Student: The target is a SWIM-type domain-containing protein from Cyanophyceae.

Target sequence: MVTSSNILYSVSAVKRLLGLGDRTLVKIQEFAKVVWVWIKGKRPTFISKKAFKQHFVDRRKAQARGLVVTRNAYQSCSYSVKNEAKRSVYTVVLGAAAIACECEDYRNQTEFFGRGVCKHGYAVLAQLGYSSLKDYINNACILASNLI

Starting minibinder: GLEKVIEELKKYGLKNALELFKEDIKENKEEIEELVKKYPDEADDLLNGLIREGDIKYAGKAFDYVVEYYDNNPEEAKYRDFEGLFLKDSDDV

This is the structural model for those sequences.
């Protein structure tokens, strides 16, 4: 069953965070603020849930670097985000407190976290000079500039 | 209490102190906060000792309180190294 915890705190996430190979045996146990991590042949450790969240964000920012962003001429605050290697295109729309995208990742983040930014959203933010969703929201003048 | 744990650590070493640490401060948020604030080097020894001993249930609760303390005191966190990734933050998720 998919849950907010399953998306963020997974063995796959641990392997990426710690640079472990795909075949490495890993077990996890979740607590309120931390995740206990056991790795075969290594000492166990704790990783904060905040570190998992930051990794989730950083991975998407990294994936955004290769995407091509074009502003749509006929729809206010609307951008087309293209992955030329995959030949995929998604529409991103800027709202007052959200960077909405058509993709499944944005849909999942919204469903399970109530908010979020996919790699397509981070590509648009980077083009506009913003580093995060919080950065964008705090500088809400973007809606005014897009209307002019 | 915590002073007894610190005294035990200094007199008899980590193994004996860990026994008292688990007994005296289990689920005691205020004592964990005092530990990391007043005795940072001893905190590193005790918390890493819990990891090595494999007492996962107790260690997990203690680390929950450590993270909570540094959430409320982020400037102090920049000089600590609890696994390097422990105290990063993001509001986007």
């Amino acid at each position: 069953m998919v849950t907010s915890s399953n998306i963020l705190y997974s063995v796959s996430a641990v392997k990426r965070l710690l640079g472990l190979g795909d075949r490495t045996l890993v077990k996890i146990q979740e607590f309120a603020k931390v995740v206990w991590v056991w790795i075969k042949g290594k000492r166990p450790t704790f990783i904060s849930k905040k570190a998992f969240k930051q990794h989730f964000v950083d991975r998407r920012k990294a994936q955004a670097r290769g995407l091509v962003v074009t502003r749509n001429a006929y729809q206010s605050c609307s951008y087309s985000v293209k992955n030329e290697a995959k030949r995929s295109v998604y529409t991103v729309v800027l709202g007052a407190a959200a960077i909405a995208c058509e993709c499944e990742d944005y849909r999942n983040q919204t469903e399970f976290f109530g908010r979020g930014v996919c790699k397509h959203g981070y590509a648009v933010l980077a083009q506009l000079g913003y580093s995060s969703l919080k950065d964008y929201i705090n500088n809400a003048c973007i809606l005014a500039s897009n209307l002019i | 209490g915590l002073e007894k744990v610190i005294e035990e650590l200094k007199k008899y070493g980590l193994k004996n102190a860990l026994e008292l640490f688990k007994e005296d401060i289990k689920e005691n948020k205020e004592e964990i906060e005092e530990l990391v604030k007043k005795y940072p080097d001893e905190a590193d020894d005790l918390l890493n000792g819990l990891i090595r001993e494999g007492d996962i249930k107790y260690a997990g609760k203690a680390f929950d309180y450590v993270v909570e303390y540094y959430d409320n005191n982020p400037e102090e966190a920049k000089y600590r190294d609890f696994e390097g990734l422990f105290l990063k933050d993001s509001d986007d998720v």

Tutor: Every structure and shift in binding here is computed by a model, not measured.

Student: What happens with Leu85Phe/Asp92Gln in the binder?

Tutor: Both sit in its tail loop. Leu85 grazes target Ser48, while Asp92 hydrogen-bonds to target Tyr122 and the backbone of Leu133 and Lys134. The pair is expected to hurt badly, and no reliable bound arrangement emerges. Longer, neutral glutamine may disrupt those bonds, though neither change is isolated.

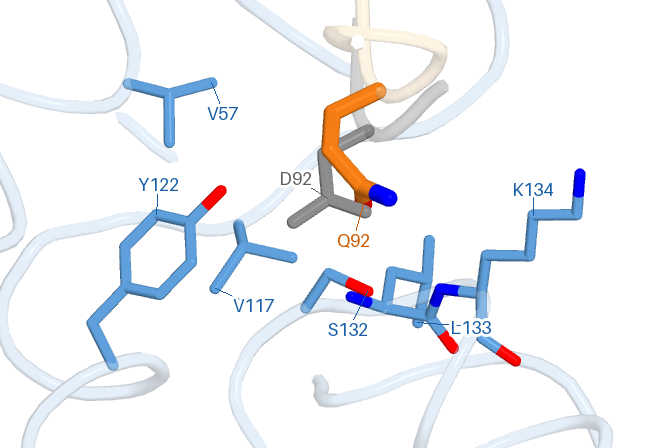
Asp92Gln near target Tyr122, Leu133 and Lys134, with the old side chain gray, the new orange and the target's residues blue. Dashes in these pictures mark polar contacts in a single prediction; the discussion ignores those that don't recur across predictions.

Student: And Gly60Gln/Asp71Glu?

Tutor: In binder helix 5, Gly60 skims target Phe31, Val34 and Phe46, and Asp71 forms a salt bridge with target Lys50. Predicted binding is about the same, so the start remains the reference. Gln60 rests on target Phe31 and Glu71 pairs with target Lys33, perhaps just trading one bridge for another.

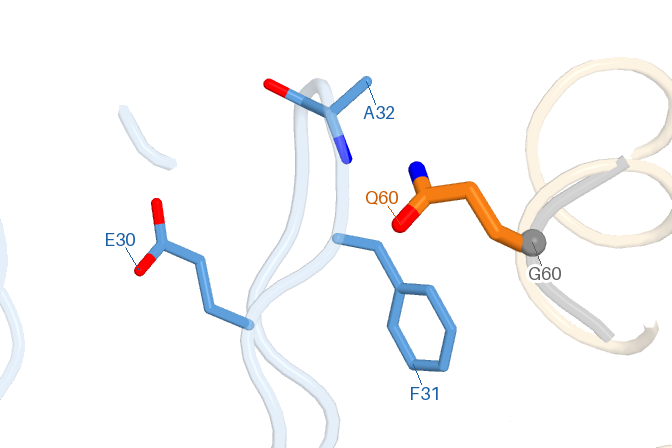
Gly60Gln beside target Phe31, with the old binder laid onto the new pose.

Student: What about Ile56Phe?

Tutor: Ile56, in helix 5, nestles against target Gln29, Phe31 and Trp36. By the model, the variant is far less likely to bind. Its placement is uncertain; the rigid ring may be too bulky here.

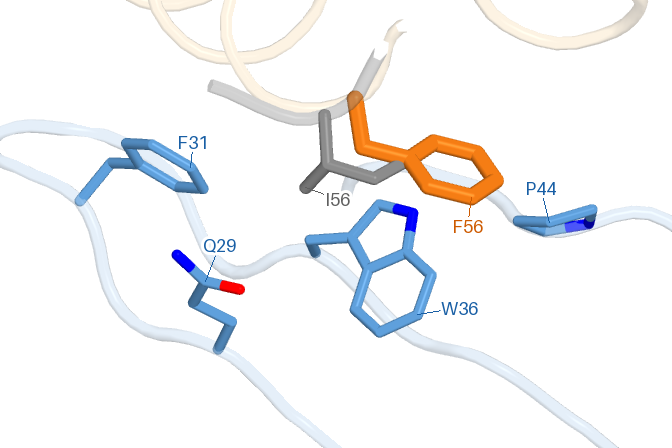
Ile56Phe overlaid on the earlier pose, near target Gln29, Phe31 and Trp36.

Student: And Val93Glu?

Tutor: The binder's terminal valine lies against target Leu8, Phe56 and Phe113. This is expected to hurt greatly. No dependable complex appears, plausibly because burying a charge in that greasy patch is costly.

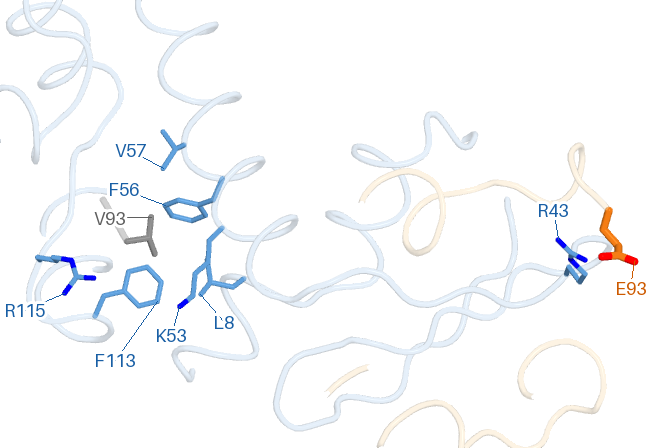
Val93Glu overlaid on the earlier pose, near target Leu8, Phe56 and Phe113.

Student: How does Ala62Leu/Asp64Lys fare?

Tutor: In helix 5, Ala62 has no stable contact, while Asp64 hydrogen-bonds to the target backbone at Ala32, Lys33 and Val34. The step is expected to hurt, and the binder cannot be placed confidently. Lysine cannot accept bonds from backbone amides as aspartate can, which may explain it.

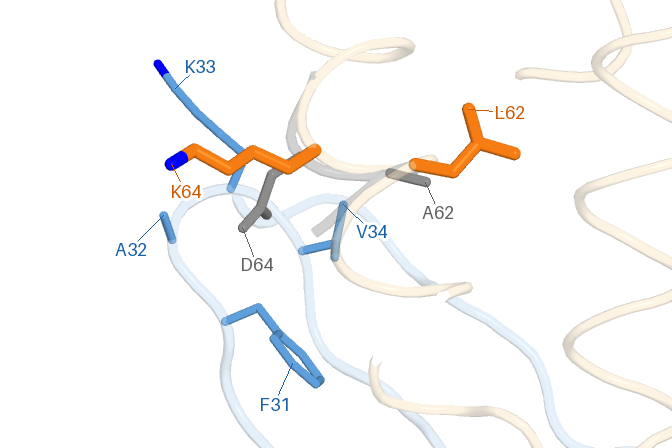
Ala62Leu/Asp64Lys overlaid on the earlier pose, near target Ala32, Lys33 and Val34.

Student: And Asp64Lys alone?

Tutor: It removes the same backbone partner and is expected to hurt severely, again without a reliable pose. A positive charge beside target Lys33 may add repulsion. The contacts don't explain why including Ala62Leu softens the loss.

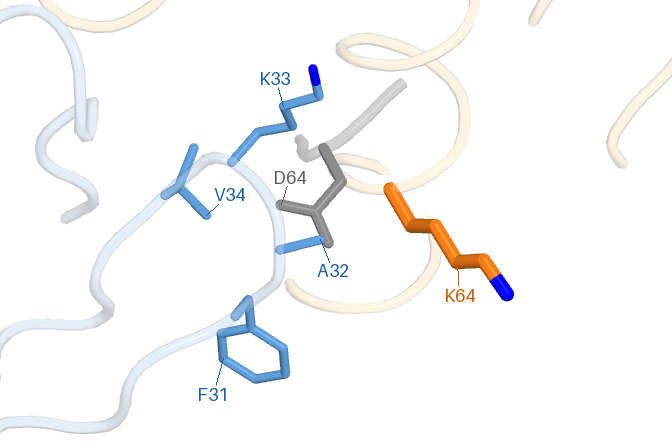
Asp64Lys near target Ala32, Lys33 and Val34.

Student: What of Ala59Trp/Asp64Phe?

Tutor: Ala59, also in helix 5, touches target Phe46, and Asp64 holds that backbone stretch. This variant is much less likely to bind, by the model, and its position is unresolved. Crowding, lost hydrogen bonds or both could be responsible.

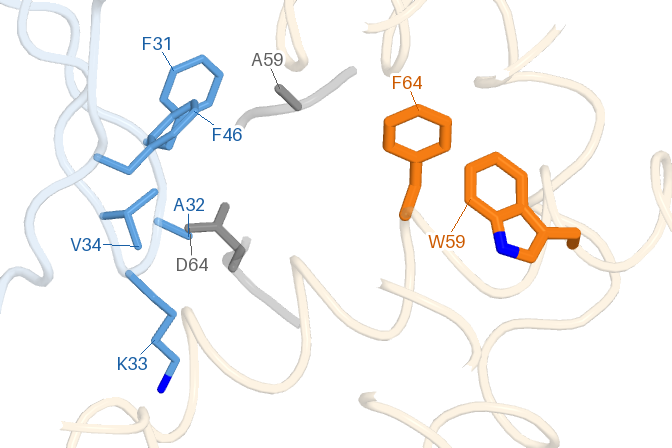
Ala59Trp/Asp64Phe overlaid on the earlier pose, near target Lys33, Val34 and Phe46.

Student: And Lys57Arg/Asp92Ser?

Tutor: Lys57, in helix 5, brushes target Phe31; Asp92 ties the tail to target Tyr122, Leu133 and Lys134. Together the changes are expected to hurt heavily, leaving no trustworthy pose. Losing the carboxylate is a plausible cause, though arginine may contribute.

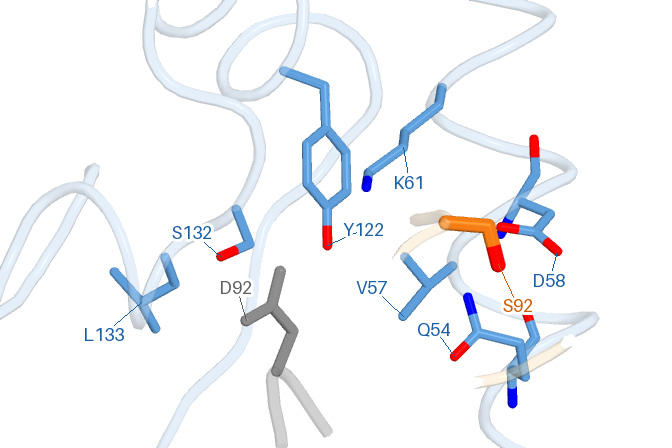
Asp92Ser overlaid on the earlier pose, near target Tyr122, Ser132 and Leu133.

Student: What does Phe63Val do?

Tutor: Phe63, in helix 5, presses against target Val34 and Phe46. The change is expected to help greatly, and this becomes the reference. Val63 meets target Phe31 and Phe46. Binder Arg52, Val67 and Asp81 gain packing against target Trp36, Val34 and Thr45 respectively, although Asp71 loses its salt bridge. A smaller side chain may let the binder settle closer.

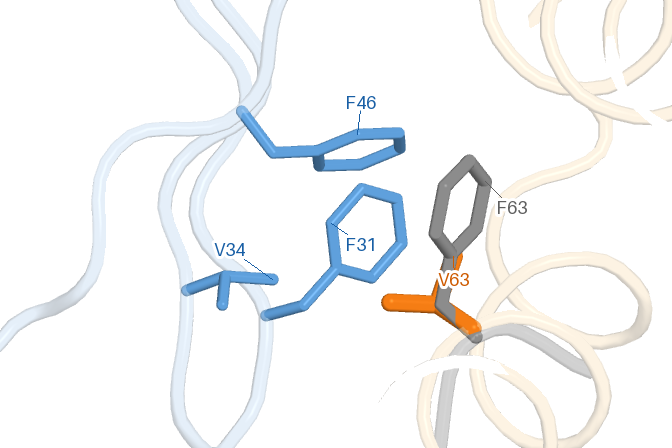
Phe63Val near target Phe31, Val34 and Phe46, with the old binder laid onto the new pose.

Student: From there, Asp44Ala/Asp71Glu?

Tutor: Neither Asp44, in helix 4, nor Asp71 has a steady partner in this reference. The pair is expected to help, and both are carried forward. Ala44 grazes target Arg43, Glu71 bridges to target Lys33, and binder Asp81 gains a bridge to target Arg43. The added charge pairs may explain the gain, but neither change alone can be credited.

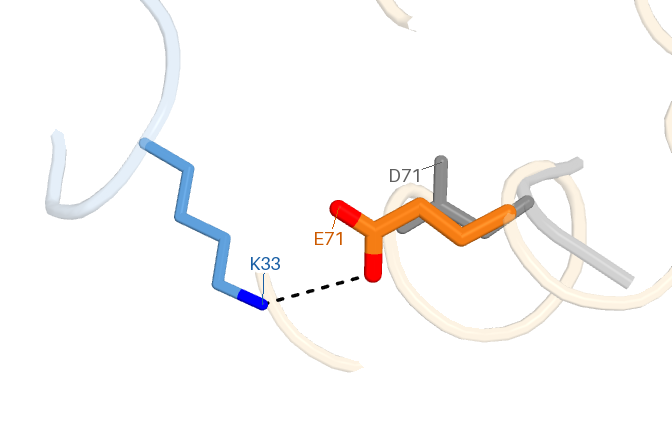
Asp71Glu with target Lys33.

Student: And Ile51Asn?

Tutor: Ile51, in helix 4, contacts target Gln29, Phe31, Trp36 and Phe46. By the model, binding becomes far less likely. Asn51 keeps only Trp36, suggesting that a small polar group covers this aromatic patch poorly.

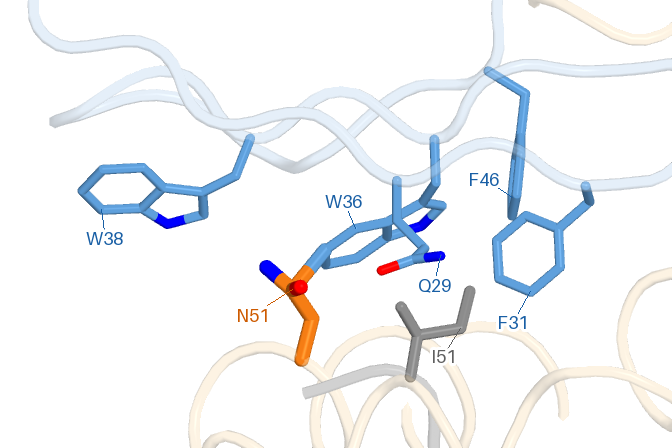
Ile51Asn near target Gln29, Phe31, Trp36 and Phe46.

Student: How about Val67Tyr/Gly84Tyr?

Tutor: Val67, in helix 5, leans on target Lys33 and Val34, and the loop backbone at Gly84 bonds to target Ser48. This step is expected to hurt. Tyr67 keeps the same partners and Tyr84 meets target Ile47 and Ala51, but binder Glu71 loses its bridge and Leu85 its backbone bond to target Lys50. The rings may displace their neighbours.

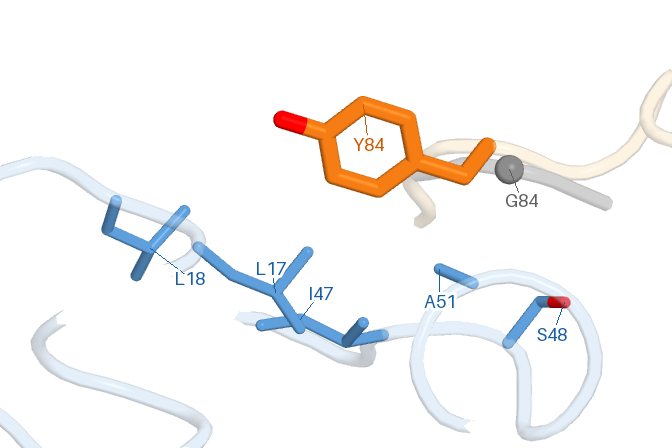
Gly84Tyr near target Ile47, Ser48 and Ala51.

Student: And Ala44Asp/Glu83Ile?

Tutor: Ala44 skims target Arg43, while loop residue Glu83 pairs backbone to backbone with target strand residues Phe46 and Ser48. Little difference is expected, so the reference stays. Ile83 keeps those bonds and adds packing against target Ile47, while binder Val93 loses its bond to target Arg115. Backbone pairing probably depends little on this side chain.

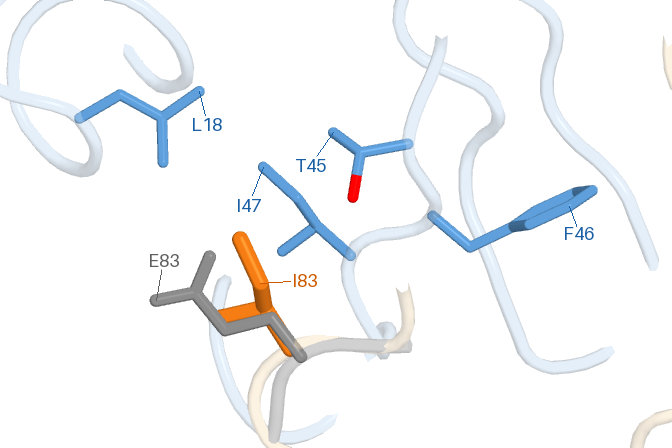
Glu83Ile near target Phe46 and Ile47.

Student: What about Asp92Val?

Tutor: Asp92 still bonds to target Tyr122 and the Leu133 and Lys134 backbone. Replacing it is expected to hurt sharply. Val92 finds no lasting contact, the binder shifts, and its Asp91 loses a bridge to target Lys134. Valine's side chain cannot hydrogen-bond, which probably frees the tail.

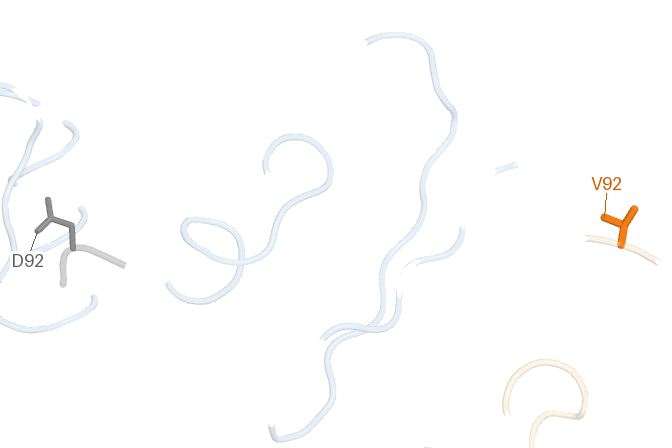
Asp92Val, with the old binder laid onto the new pose and no target residue near enough to draw.

Student: And Phe82Arg/Leu87Ser?

Tutor: In the binder's loop, Phe82 rests on target Phe46, and Leu87 on target Lys50 and Ala51. The variant is far less likely to bind, by the model. Arg82 has no stable partner, Ser87 makes only glancing contact, and binder Asp81 loses its bridge. Lost hydrophobic packing at either position could be the cause.

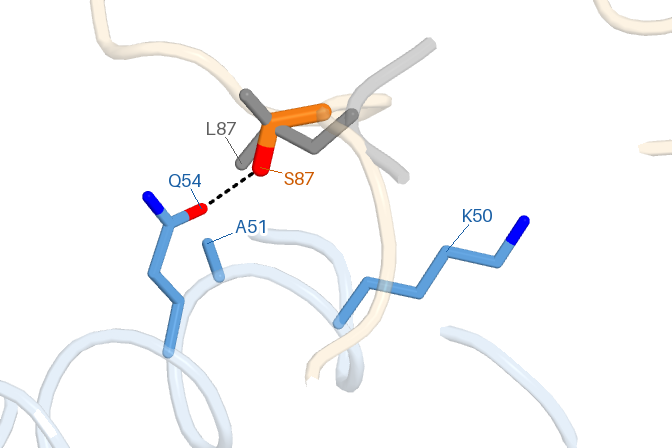
Leu87Ser near target Lys50, Ala51 and Gln54.

Student: What happens with Ile51Trp/Phe82Met?

Tutor: Both old residues touch target Phe46, and Ile51 also reaches target Gln29, Phe31 and Trp36. The changes are expected to hurt greatly. Met82 retains Phe46, but Trp51 lies against target Lys27, Trp36 and Trp38, and binder Asn48 and Arg52 lose contacts with Trp36. Tryptophan may not fit isoleucine's niche, though its effect isn't isolated.

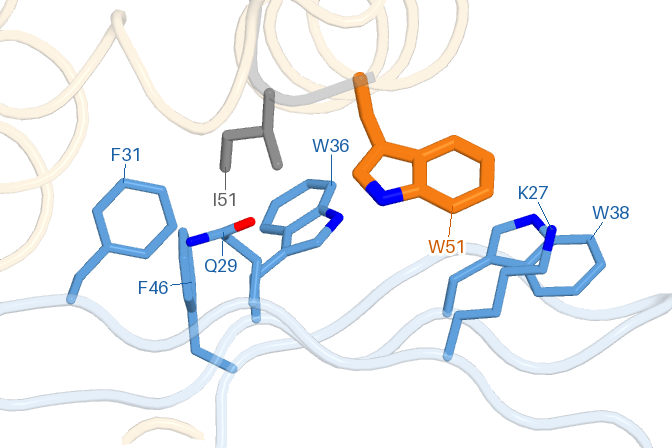
Ile51Trp near target Lys27, Trp36 and Trp38.

Student: And Asp92Ser alone?

Tutor: This removes the carboxylate that holds target Tyr122, Leu133 and Lys134, and is expected to hurt. Ser92 makes no steady contact, the pose moves, and binder Glu83 loses its strand pairing. Short, neutral serine probably cannot sustain aspartate's network.

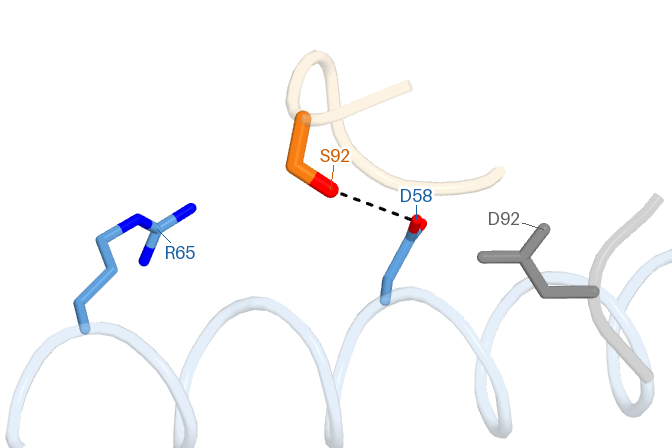
Asp92Ser near target Asp58 and Arg65, with the old binder laid onto the new pose.

Student: Which design comes out best overall?

Tutor: The one carrying Asp44Ala/Phe63Val/Asp71Glu, which by the model is far more likely to bind than the start.

Its sequence: GLEKVIEELKKYGLKNALELFKEDIKENKEEIEELVKKYPDEAADLLNGLIREGDIKYAGKAVDYVVEYYENNPEEAKYRDFEGLFLKDSDDV

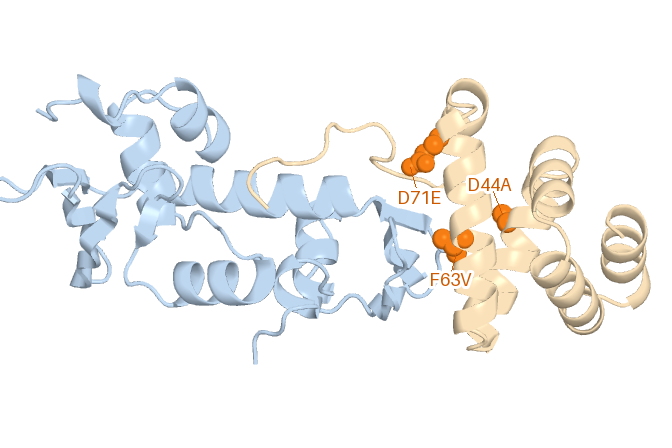
The final complex, with the target pale blue, the binder pale orange and side chains differing from the start as orange spheres.

Student: So what does this target want from a binder?

Tutor: The predictions favor modestly sized hydrophobic side chains on the target face bearing Phe31, Trp36 and Phe46: binder Ile51, Ile56 and especially valine over phenylalanine at 63. Along the binder's loop, they favor backbone pairing at 83, probably supported by hydrophobic Phe82 and Leu87. The tail is best served by aspartate at 92 for hydrogen bonding and nonpolar valine at 93.

Binder acids facing target Lys33, Arg43 and Lys134 appear useful. Asp64 matters in the starting design, though it is not among the final contacts. The predictions argue against lysine there, extra bulk at 56, polar replacements at 51 or 93, and giving up Asp92.